# Shaping a nanobody against an Emticicia DUF1579 protein

The target is a DUF1579 domain-containing protein from Emticicia: MAQKHPGTFFLDIVERFFFNKIMENLDAKRTQLEKFVGKWTTVGQILPTSNKAGADIRGHESYEWLEGEYFLLHNSEIEMGDHHQRTLEVFSFEAQENHFMTQFYDNTGNSGQFQVTLMDDLWIFRGETLLFKGGFSENDTVFAGVWEQLNQEKVWAPYMHIKLVKEV

The starting binder is a nanobody: EVQLVESGGGLVQPGGSLTLSCAASGFISRILGMAWYRQAPGKKRELVAFIINDGSTGYMDSVKGRFTISRDNAKNSVYLQMNSLRAEDTAVYYCAAAVGGTRYISWGQGTLVTVSS

Folding the sequences together gives this model.
């Protein structure tokens, strides 16, 4: 026999529907971010310019939910040539569909935000001077894309290719 | 981190109309949905109407067809249009925002609606 409080249950019906709709919206966003969850091996290249040689990128990424699944935690450790970079990044949900926000901090004292948009399987991370475009492939075991930087002529130019391969 | 300010309450005769407004400020990009609650003297607070960020709405049975909730994203505001008011609609009306899920409800201070001859 169901344990119910008749008066509270009746008075709660529309409120339960409200919270159920909120949870459905959150579950959809969690499903979109779930593809990142796990550990990844990073490979990539910093593209050469007329003034500077390129460099190889190697490292690791991890993505895990903070308990409660309102925030996704991203830890990055990569080598770019002879530079070591550690980045902590936190994903949060935006109210608009297919929109997220990140806040990041790194070991050089830099910090910032990206506005994240998912458009037809394309993941776009937009900051003030940095722009990433990429996506998942190989049954979501590869995440790859291109970082662009705003140059002196106020034009977005590719500067770094990144590929994450999911670890077993 | 979300502040909600209600306005528009007052005294109105049965059959009359009133529009409640709720202006949101602060960390509004995290608001997943908004609602109007009401509490009459000696009664439990009850949800009257809600609107979700995807545009879905819902209403308690006794107000369906009489009340309309709407949102103005440019003003970060939610409205409750109350028509055909009845004495039983007399209550303090509270704006509420679901921030980061169901555990994080922000509340306004409330606005009194009195329906009386």
């Amino acid at each position: 026999m169901a344990q119910k409080h008749p008066g509270t249950f009746f008075l709660d019906i529309v409120e339960r529907f409200f919270f159920n709709k909120i949870m459905e919206n959150l579950d959809a966003k969690r499903t979109q971010l779930e593809k990142f969850v796990g550990k990844w091996t990073t490979v990539g290249q910093i593209l050469p310019t007329s003034n500077k040689a390129g460099a190889d990128i190697r490292g690791h990424e991890s993505y895990e939910w903070l308990e409660g699944e309102y925030f996704l935690l991203h830890n990055s450790e990569i080598e770019m040539g002879d530079h070591h970079q550690r980045t902590l990044e936190v994903f949060s949900f935006e109210a608009q569909e297919n929109h997220f926000m990140t806040q990041f901090y790194d070991n050089t004292g830099n910090s910032g935000q990206f506005q994240v948009t998912l458009m037809d399987d394309l993941w776009i991370f937009r900051g003030e001077t940095l722009l990433f475009k990429g996506g998942f492939s190989e049954n979501d075991t590869v995440f790859a894309g291109v970082w662009e930087q705003l140059n002196q002529e106020k034009v977005w130019a590719p500067y770094m290719h990144i590929k994450l391969v999911k670890e077993v | 981190e979300v502040q909600l300010v209600e306005s528009g309450g007052g005294l109105v005769q049965p059959g009359g109309s009133l529009t409640l407004s709720c202006a949101a400020s602060g960390f509004i990009s995290r608001i997943l949905g908004m609602a109007w609650y009401r509490q009459a003297p000696g009664k439990k607070r009850e949800l009257v109407a809600f609107i979700i960020n995807d545009g879905s709405t819902g209403y308690m049975d006794s107000v369906k067809g009489r009340f309309t909730i709407s949102r103005d994203n440019a003003k970060n505001s939610v409205y409750l249009q109350m028509n055909s008011l009845r004495a039983e609609d007399t209550a303090v009306y509270y704006c509420a925002a679901a921030v980061g899920g169901t555990r994080y409800i922000s509340w306004g201070q409330g606005t009194l609606v009195t329906v009386s001859s």

Residues are numbered sequentially along each chain, not by an antibody scheme. All structures and effects on binding are computed, reflecting a prediction model's judgement of the interface rather than measurement.

The site centres on a helical stretch of the target, where nonpolar V14, F18, F19, I22, M23 and L26 lie among polar E15, K21 and N25. Target loops carrying Y70 and A95 lie nearby. The binder's framework meets the V14 end, CDR2 runs from there to A95, CDR1 covers I22 and L26, and CDR3 rests on F19, I22 and M23.

## 1. F50→R, G58→L and Y59→G

In the binder's CDR2, F50 lies against target V14, F17 and F18, while G58 and Y59 graze V14. Predicted affinity is far lower than for the starting design, and the mutant cannot be placed reliably. Putting a charge against a nonpolar patch is a plausible cause, though the other mutations could also distort the backbone.

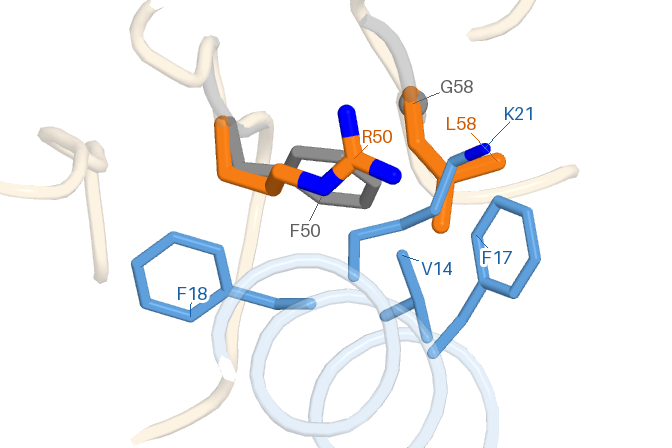
F50→R and G58→L near target V14, F17, F18 and K21, with the mutant laid onto the earlier pose, old side chains gray, new ones orange and target residues blue. Each close-up shows one of several predicted models, with close polar atoms joined by dashes; the text follows the consensus of the predictions, so the two can differ.

## 2. A98→R and G100→A

Both positions belong to CDR3, where A98 contacts target I22 and G100 brushes target Y70. This mutant falls far below the starting design in predicted affinity. No dependable pose emerges. Arginine may be too long and polar for the space beside I22, or the loop may need glycine's flexibility.

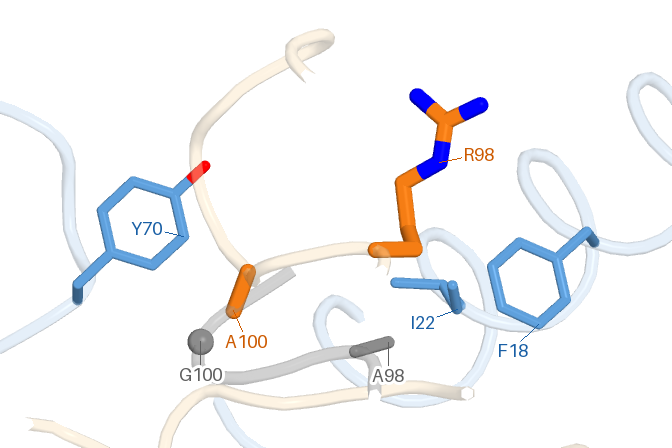
A98→R and G100→A beside target F18, I22 and Y70.

## 3. N53→F, S56→D and A98→V

In CDR2, N53 rests on target A95 and hydrogen-bonds to its backbone and to target N25, while S56 just reaches target K21. A98 in CDR3 meets target I22. Predicted affinity is about unchanged, so the starting design stays.

F53 still touches A95 but lacks the hydrogen bonds, D56 forms a salt bridge with K21, and V98 covers target F18, F19 and I22. Gains and losses may cancel, or each may be small.

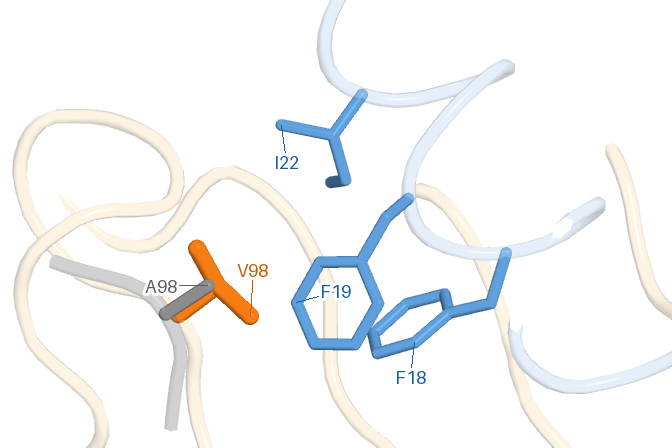
A98→V with target F18, F19 and I22.

## 4. I31→N

I31 in CDR1 makes only glancing contact with target A95. Replacing it lowers predicted affinity sharply and leaves the binder's placement uncertain. So faint a contact does not explain the loss; isoleucine may instead help hold CDR1 in shape.

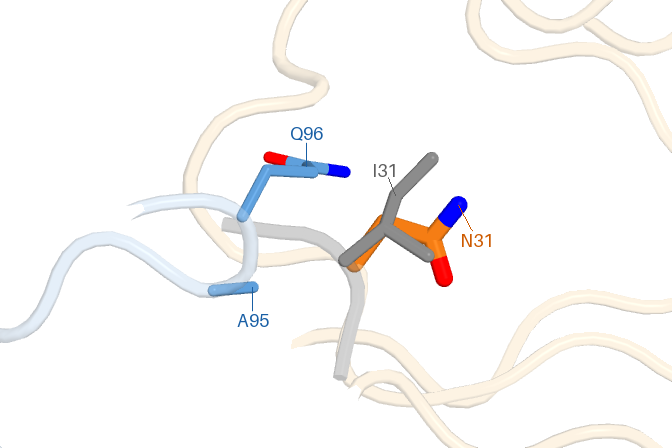
I31→N near target A95 and Q96.

## 5. S29→Y and F50→W

The backbone of S29 in CDR1 hydrogen-bonds to that of target A95, and F50 in CDR2 covers target V14, F17 and F18. Predicted affinity is much lower than at the start, with no trustworthy pose. Tryptophan may be too bulky for position 50, although the tyrosine could also be responsible.

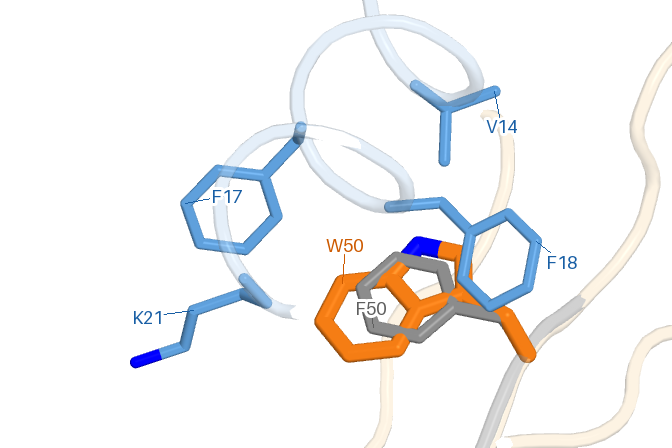
F50→W laid onto the earlier pose, with target V14, F17, F18 and K21.

## 6. N53→T

This CDR2 mutation alone replaces the asparagine that hydrogen-bonds to target N25 and A95. Predicted affinity holds about level, and the starting design is retained. T53 leans on A95 without either bond, suggesting that they add little here. Exposed hydrogen bonds often merely replace bonds to water.

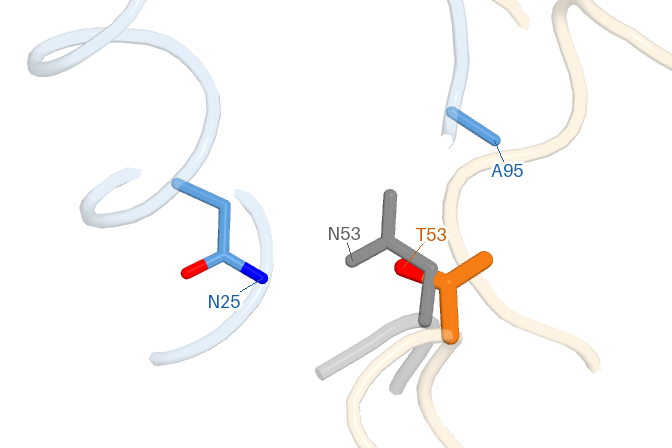
N53→T beside target N25 and A95.

## 7. L32→W, A98→V and G101→P

L32 in CDR1 contacts target I22 and L26. In CDR3, A98 meets I22, and G101 skims target I22, L26 and Y70. Predicted affinity is higher, making this the best design so far.

W32 spans target I22, N25, L26, K29, F93, E94 and A95. V98 adds target F18 and F19, and P101 settles on L26 and Y70. Binder R103 replaces T102 against F19, while binder S29 loses its bond to A95 and N53 its packing there. Tryptophan bridging helix and loop is a likely contributor, but its effect is not isolated.

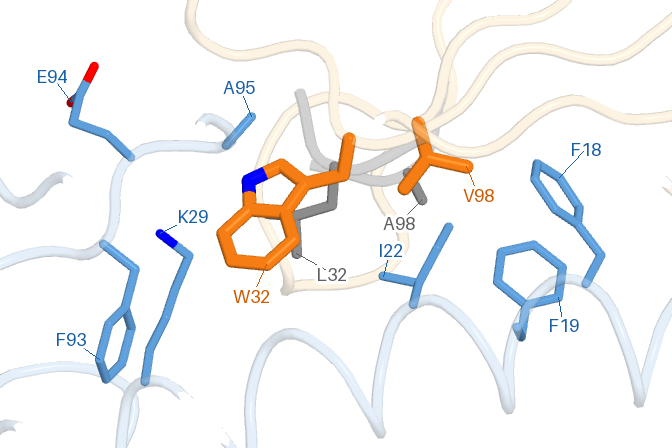
L32→W and A98→V among target F18, F19, I22, K29, F93, E94 and A95.

## 8. I31→W, W32→V and N53→I

I31 in CDR1 and N53 in CDR2 now only brush target A95, while W32 stretches from the target helix to that loop. Against mutant 7, predicted affinity drops steeply.

V32 retains only target I22, W31 still hardly reaches A95, and I53 rests against it. Binder L47 and R103 lose target V14 and F19, respectively. Removing the broad ring at 32 probably hurts, as may replacing the sensitive I31.

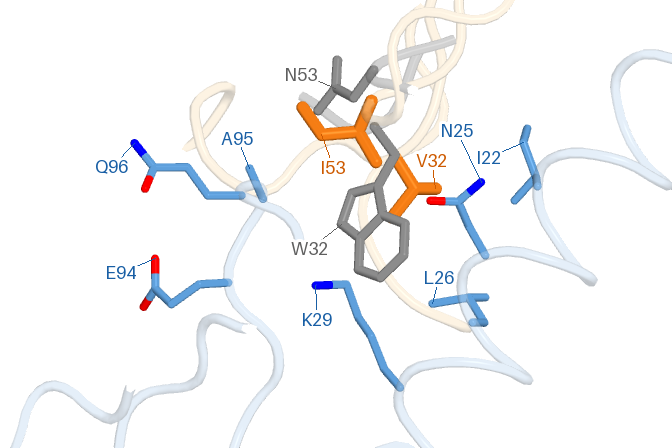
W32→V and N53→I with target I22, N25, L26, K29 and E94 to Q96.

## 9. P101→R and I105→F

In CDR3, P101 sits on target L26 and Y70, and I105 on target F19. The pair gives far lower predicted affinity than mutant 7.

R101 contacts target M23 and Y70, with a backbone hydrogen bond to the latter, but F105 finds no steady partner. Lost packing on F19, or a looser loop without proline, may outweigh the new contacts.

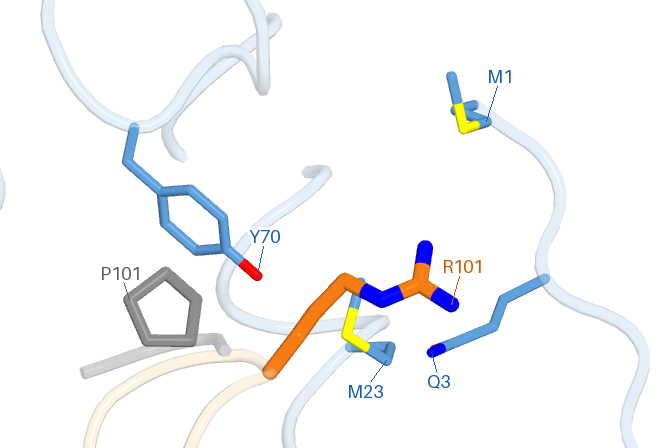
P101→R near target M1, Q3, M23 and Y70, with the old binder laid onto the new pose.

## 10. I52→V and T102→P

I52 in CDR2 lies against target F18, K21 and I22, and T102 in CDR3 now touches target Y70. Predicted affinity rises above that of mutant 7, and both mutations are carried forward.

V52 keeps the same partners, while P102 moves onto target I22 and L26 as binder P101 leaves L26. Binder D54 gains a hydrogen bond to target N25, S29 regains its bond to target A95, and R103 shifts from target F19 to Y70. These scattered changes suggest that the loops seat better together.

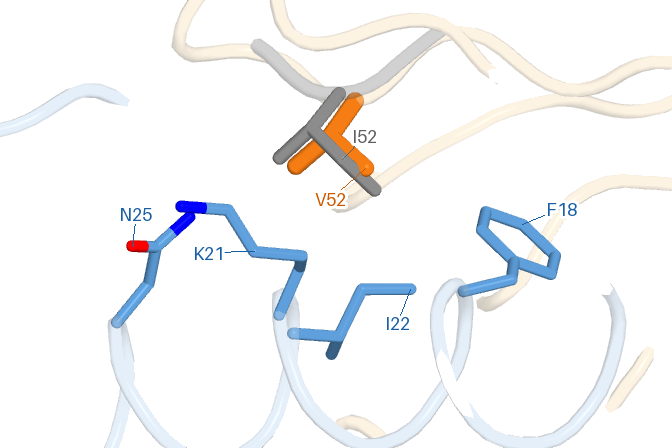
I52→V with target F18, K21, I22 and N25.

## 11. R103→L

R103 in CDR3 rests on target Y70. With leucine there, predicted affinity is higher, and this becomes the best design so far.

L103 only grazes target I22 and M23. Binder N53 recovers its hydrogen bond to the target A95 backbone, but P102 loses its helix contacts and binder D54 approaches the like-charged target E97. The contacts do not clearly explain the gain; removing a charge beside a nonpolar surface may help.

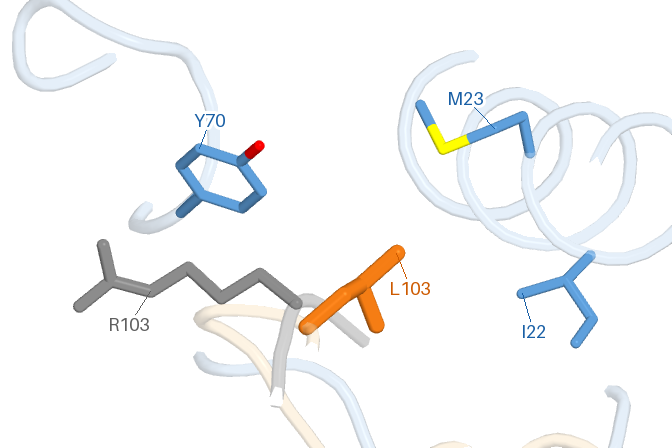
R103→L near target I22, M23 and Y70.

## 12. S29→R, R30→G and L103→F

In CDR1, S29 shares a backbone hydrogen bond with target A95, which R30 lightly touches. L103 in CDR3 just reaches target I22 and M23. Predicted affinity climbs above that of mutant 11, so all three mutations are kept.

R29 trades the backbone bond for a salt bridge with target E94, and F103 lies across target I22, M23 and L26. A salt bridge between binder D54 and target K21 is lost. Fuller nonpolar packing and the new charge pair may both contribute, and the glycine's share is unknown.

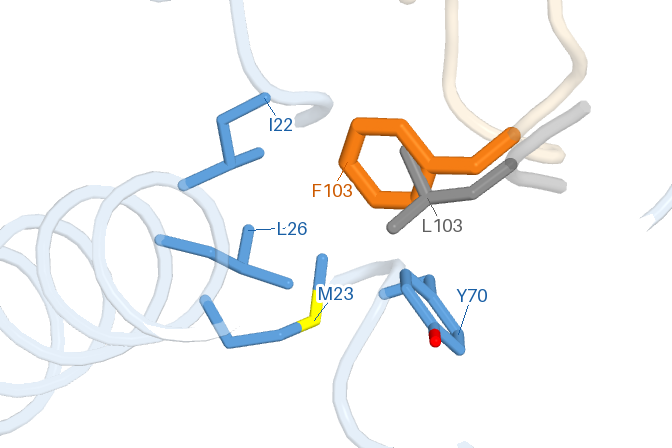
L103→F with target I22, M23, L26 and Y70.

## 13. R29→H, V52→F and D54→N

R29 in CDR1 pairs with target E94. In CDR2, V52 contacts target F18 and I22, and D54 touches target N25. Compared with mutant 12, predicted affinity is far lower, and no reliable complex is modelled. Phenylalanine may overfill a space that accepts valine or isoleucine, and mostly neutral histidine is a poor salt-bridge partner.

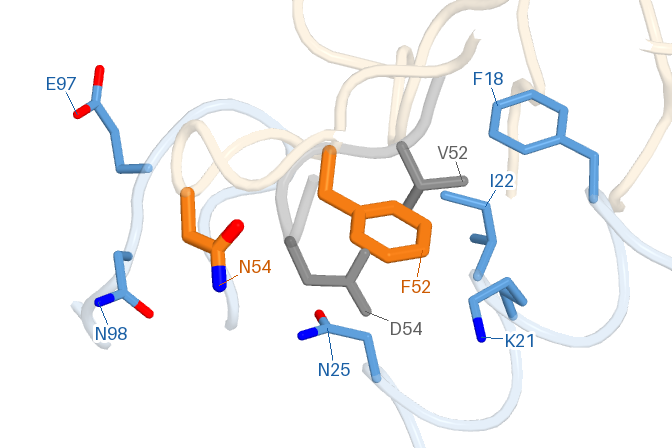
V52→F and D54→N near target F18, K21, I22, N25, E97 and N98.

## 14. F50→Y, D54→N and Y59→R

Within CDR2, F50 covers target V14, F17 and F18, D54 meets target N25, and Y59 skims V14. The result is lower predicted affinity than for mutant 12.

Y50 exchanges V14 for target K21, N54 stays on N25, and R59 makes no lasting contact. In the framework, Y37 loses its hydrogen bond to target E15, and L47 its packing there. The added hydroxyl may displace this end of the interface, though the other mutations cannot be excluded.

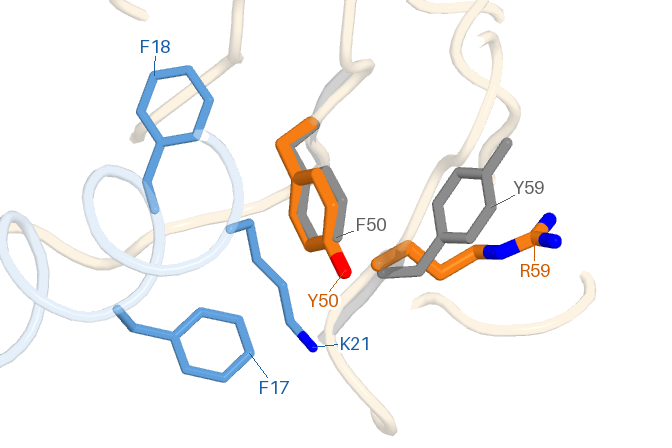
F50→Y and Y59→R with target F17, F18 and K21, the old binder laid onto the new pose.

## 15. N53→H, V98→L and Y104→L

N53 in CDR2 hydrogen-bonds to the target A95 backbone. In CDR3, V98 contacts target F18, F19 and I22, and Y104 rests on target A2. Predicted affinity is lower, leaving mutant 12 as the best design so far.

H53 touches target A95 and Q96 without the bond, L98 keeps valine's partners, and L104 merely brushes target H5. Crowding at 98 or the lost contacts at 53 and 104 could account for the decline.

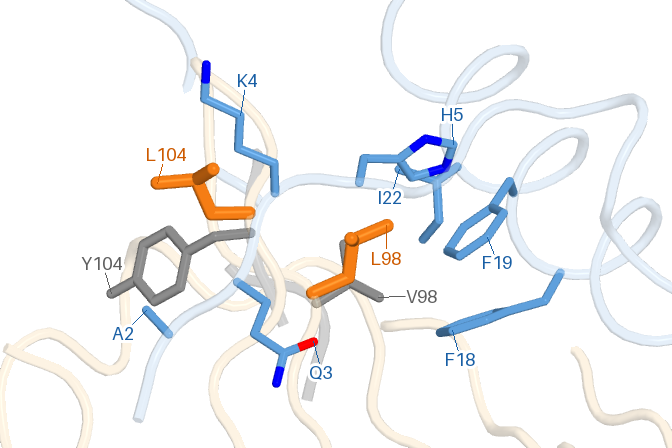
V98→L and Y104→L with target A2 to H5, F18, F19 and I22.

## 16. F103→R and Y104→I

In CDR3, F103 covers target I22, M23 and L26, and Y104 meets target A2. Predicted affinity ends up far below that of mutant 12.

R103 turns to target F19, I104 has no stable contact, and binder N53 loses its bond to target A95. Uncovering the nonpolar patch is a likely cause, consistent with mutant 11, although losing Y104 may add to it.

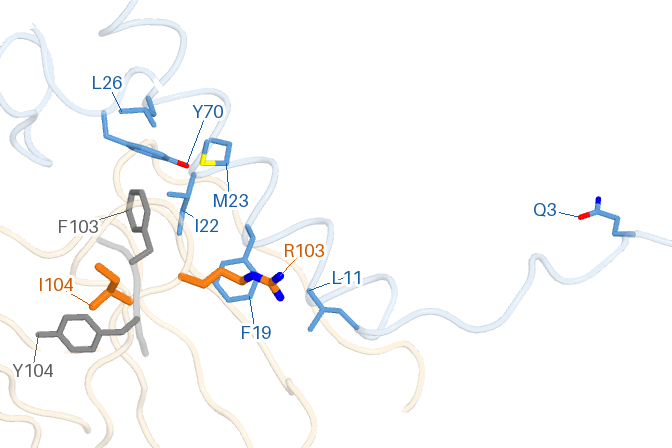
F103→R and Y104→I near target Q3, F19, I22, M23, L26 and Y70.

## The resulting design

Mutant 12 is the best overall, with far higher predicted affinity than the starting design. It carries S29→R, R30→G, L32→W, I52→V, A98→V, G101→P, T102→P and R103→F.

Its sequence is: EVQLVESGGGLVQPGGSLTLSCAASGFIRGIWGMAWYRQAPGKKRELVAFIVNDGSTGYMDSVKGRFTISRDNAKNSVYLQMNSLRAEDTAVYYCAAVVGPPFYISWGQGTLVTVSS

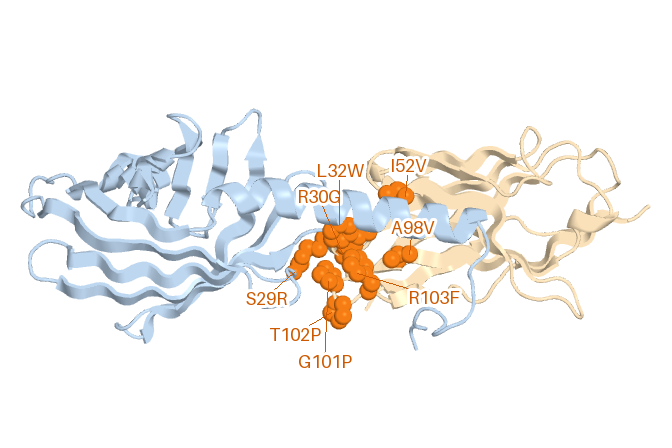
The whole final complex, with the target pale blue, the binder pale orange and side chains that differ from the start as orange spheres.

## What this target wants

The predictions favor close-fitting nonpolar cover along the target helix. Binder A35, L47, F50, V52 and V98 surround target F18, and binder I105 covers target F19. Large rings suit binder position 32, where tryptophan reaches from the helix to target F93 and A95, and position 103, where phenylalanine covers target I22, M23 and L26. The favored CDR3 also has prolines at 101 and 102 and tyrosine at 104.

Polar contacts border this core: binder Y37 hydrogen-bonds to target E15, and binder R29 pairs with target E94. The hydrogen bonds of binder N53 appear dispensable, at least in the starting design.

The predictions favor keeping binder I31 despite its slight contact, and avoiding arginine at 103; single mutations support both points. More tentatively, because these mutations come in combinations, they disfavor arginine at 50, 98 or 101, a small side chain at 32, and anything bulkier than phenylalanine at 50, valine at 98 or isoleucine at 52 and 105.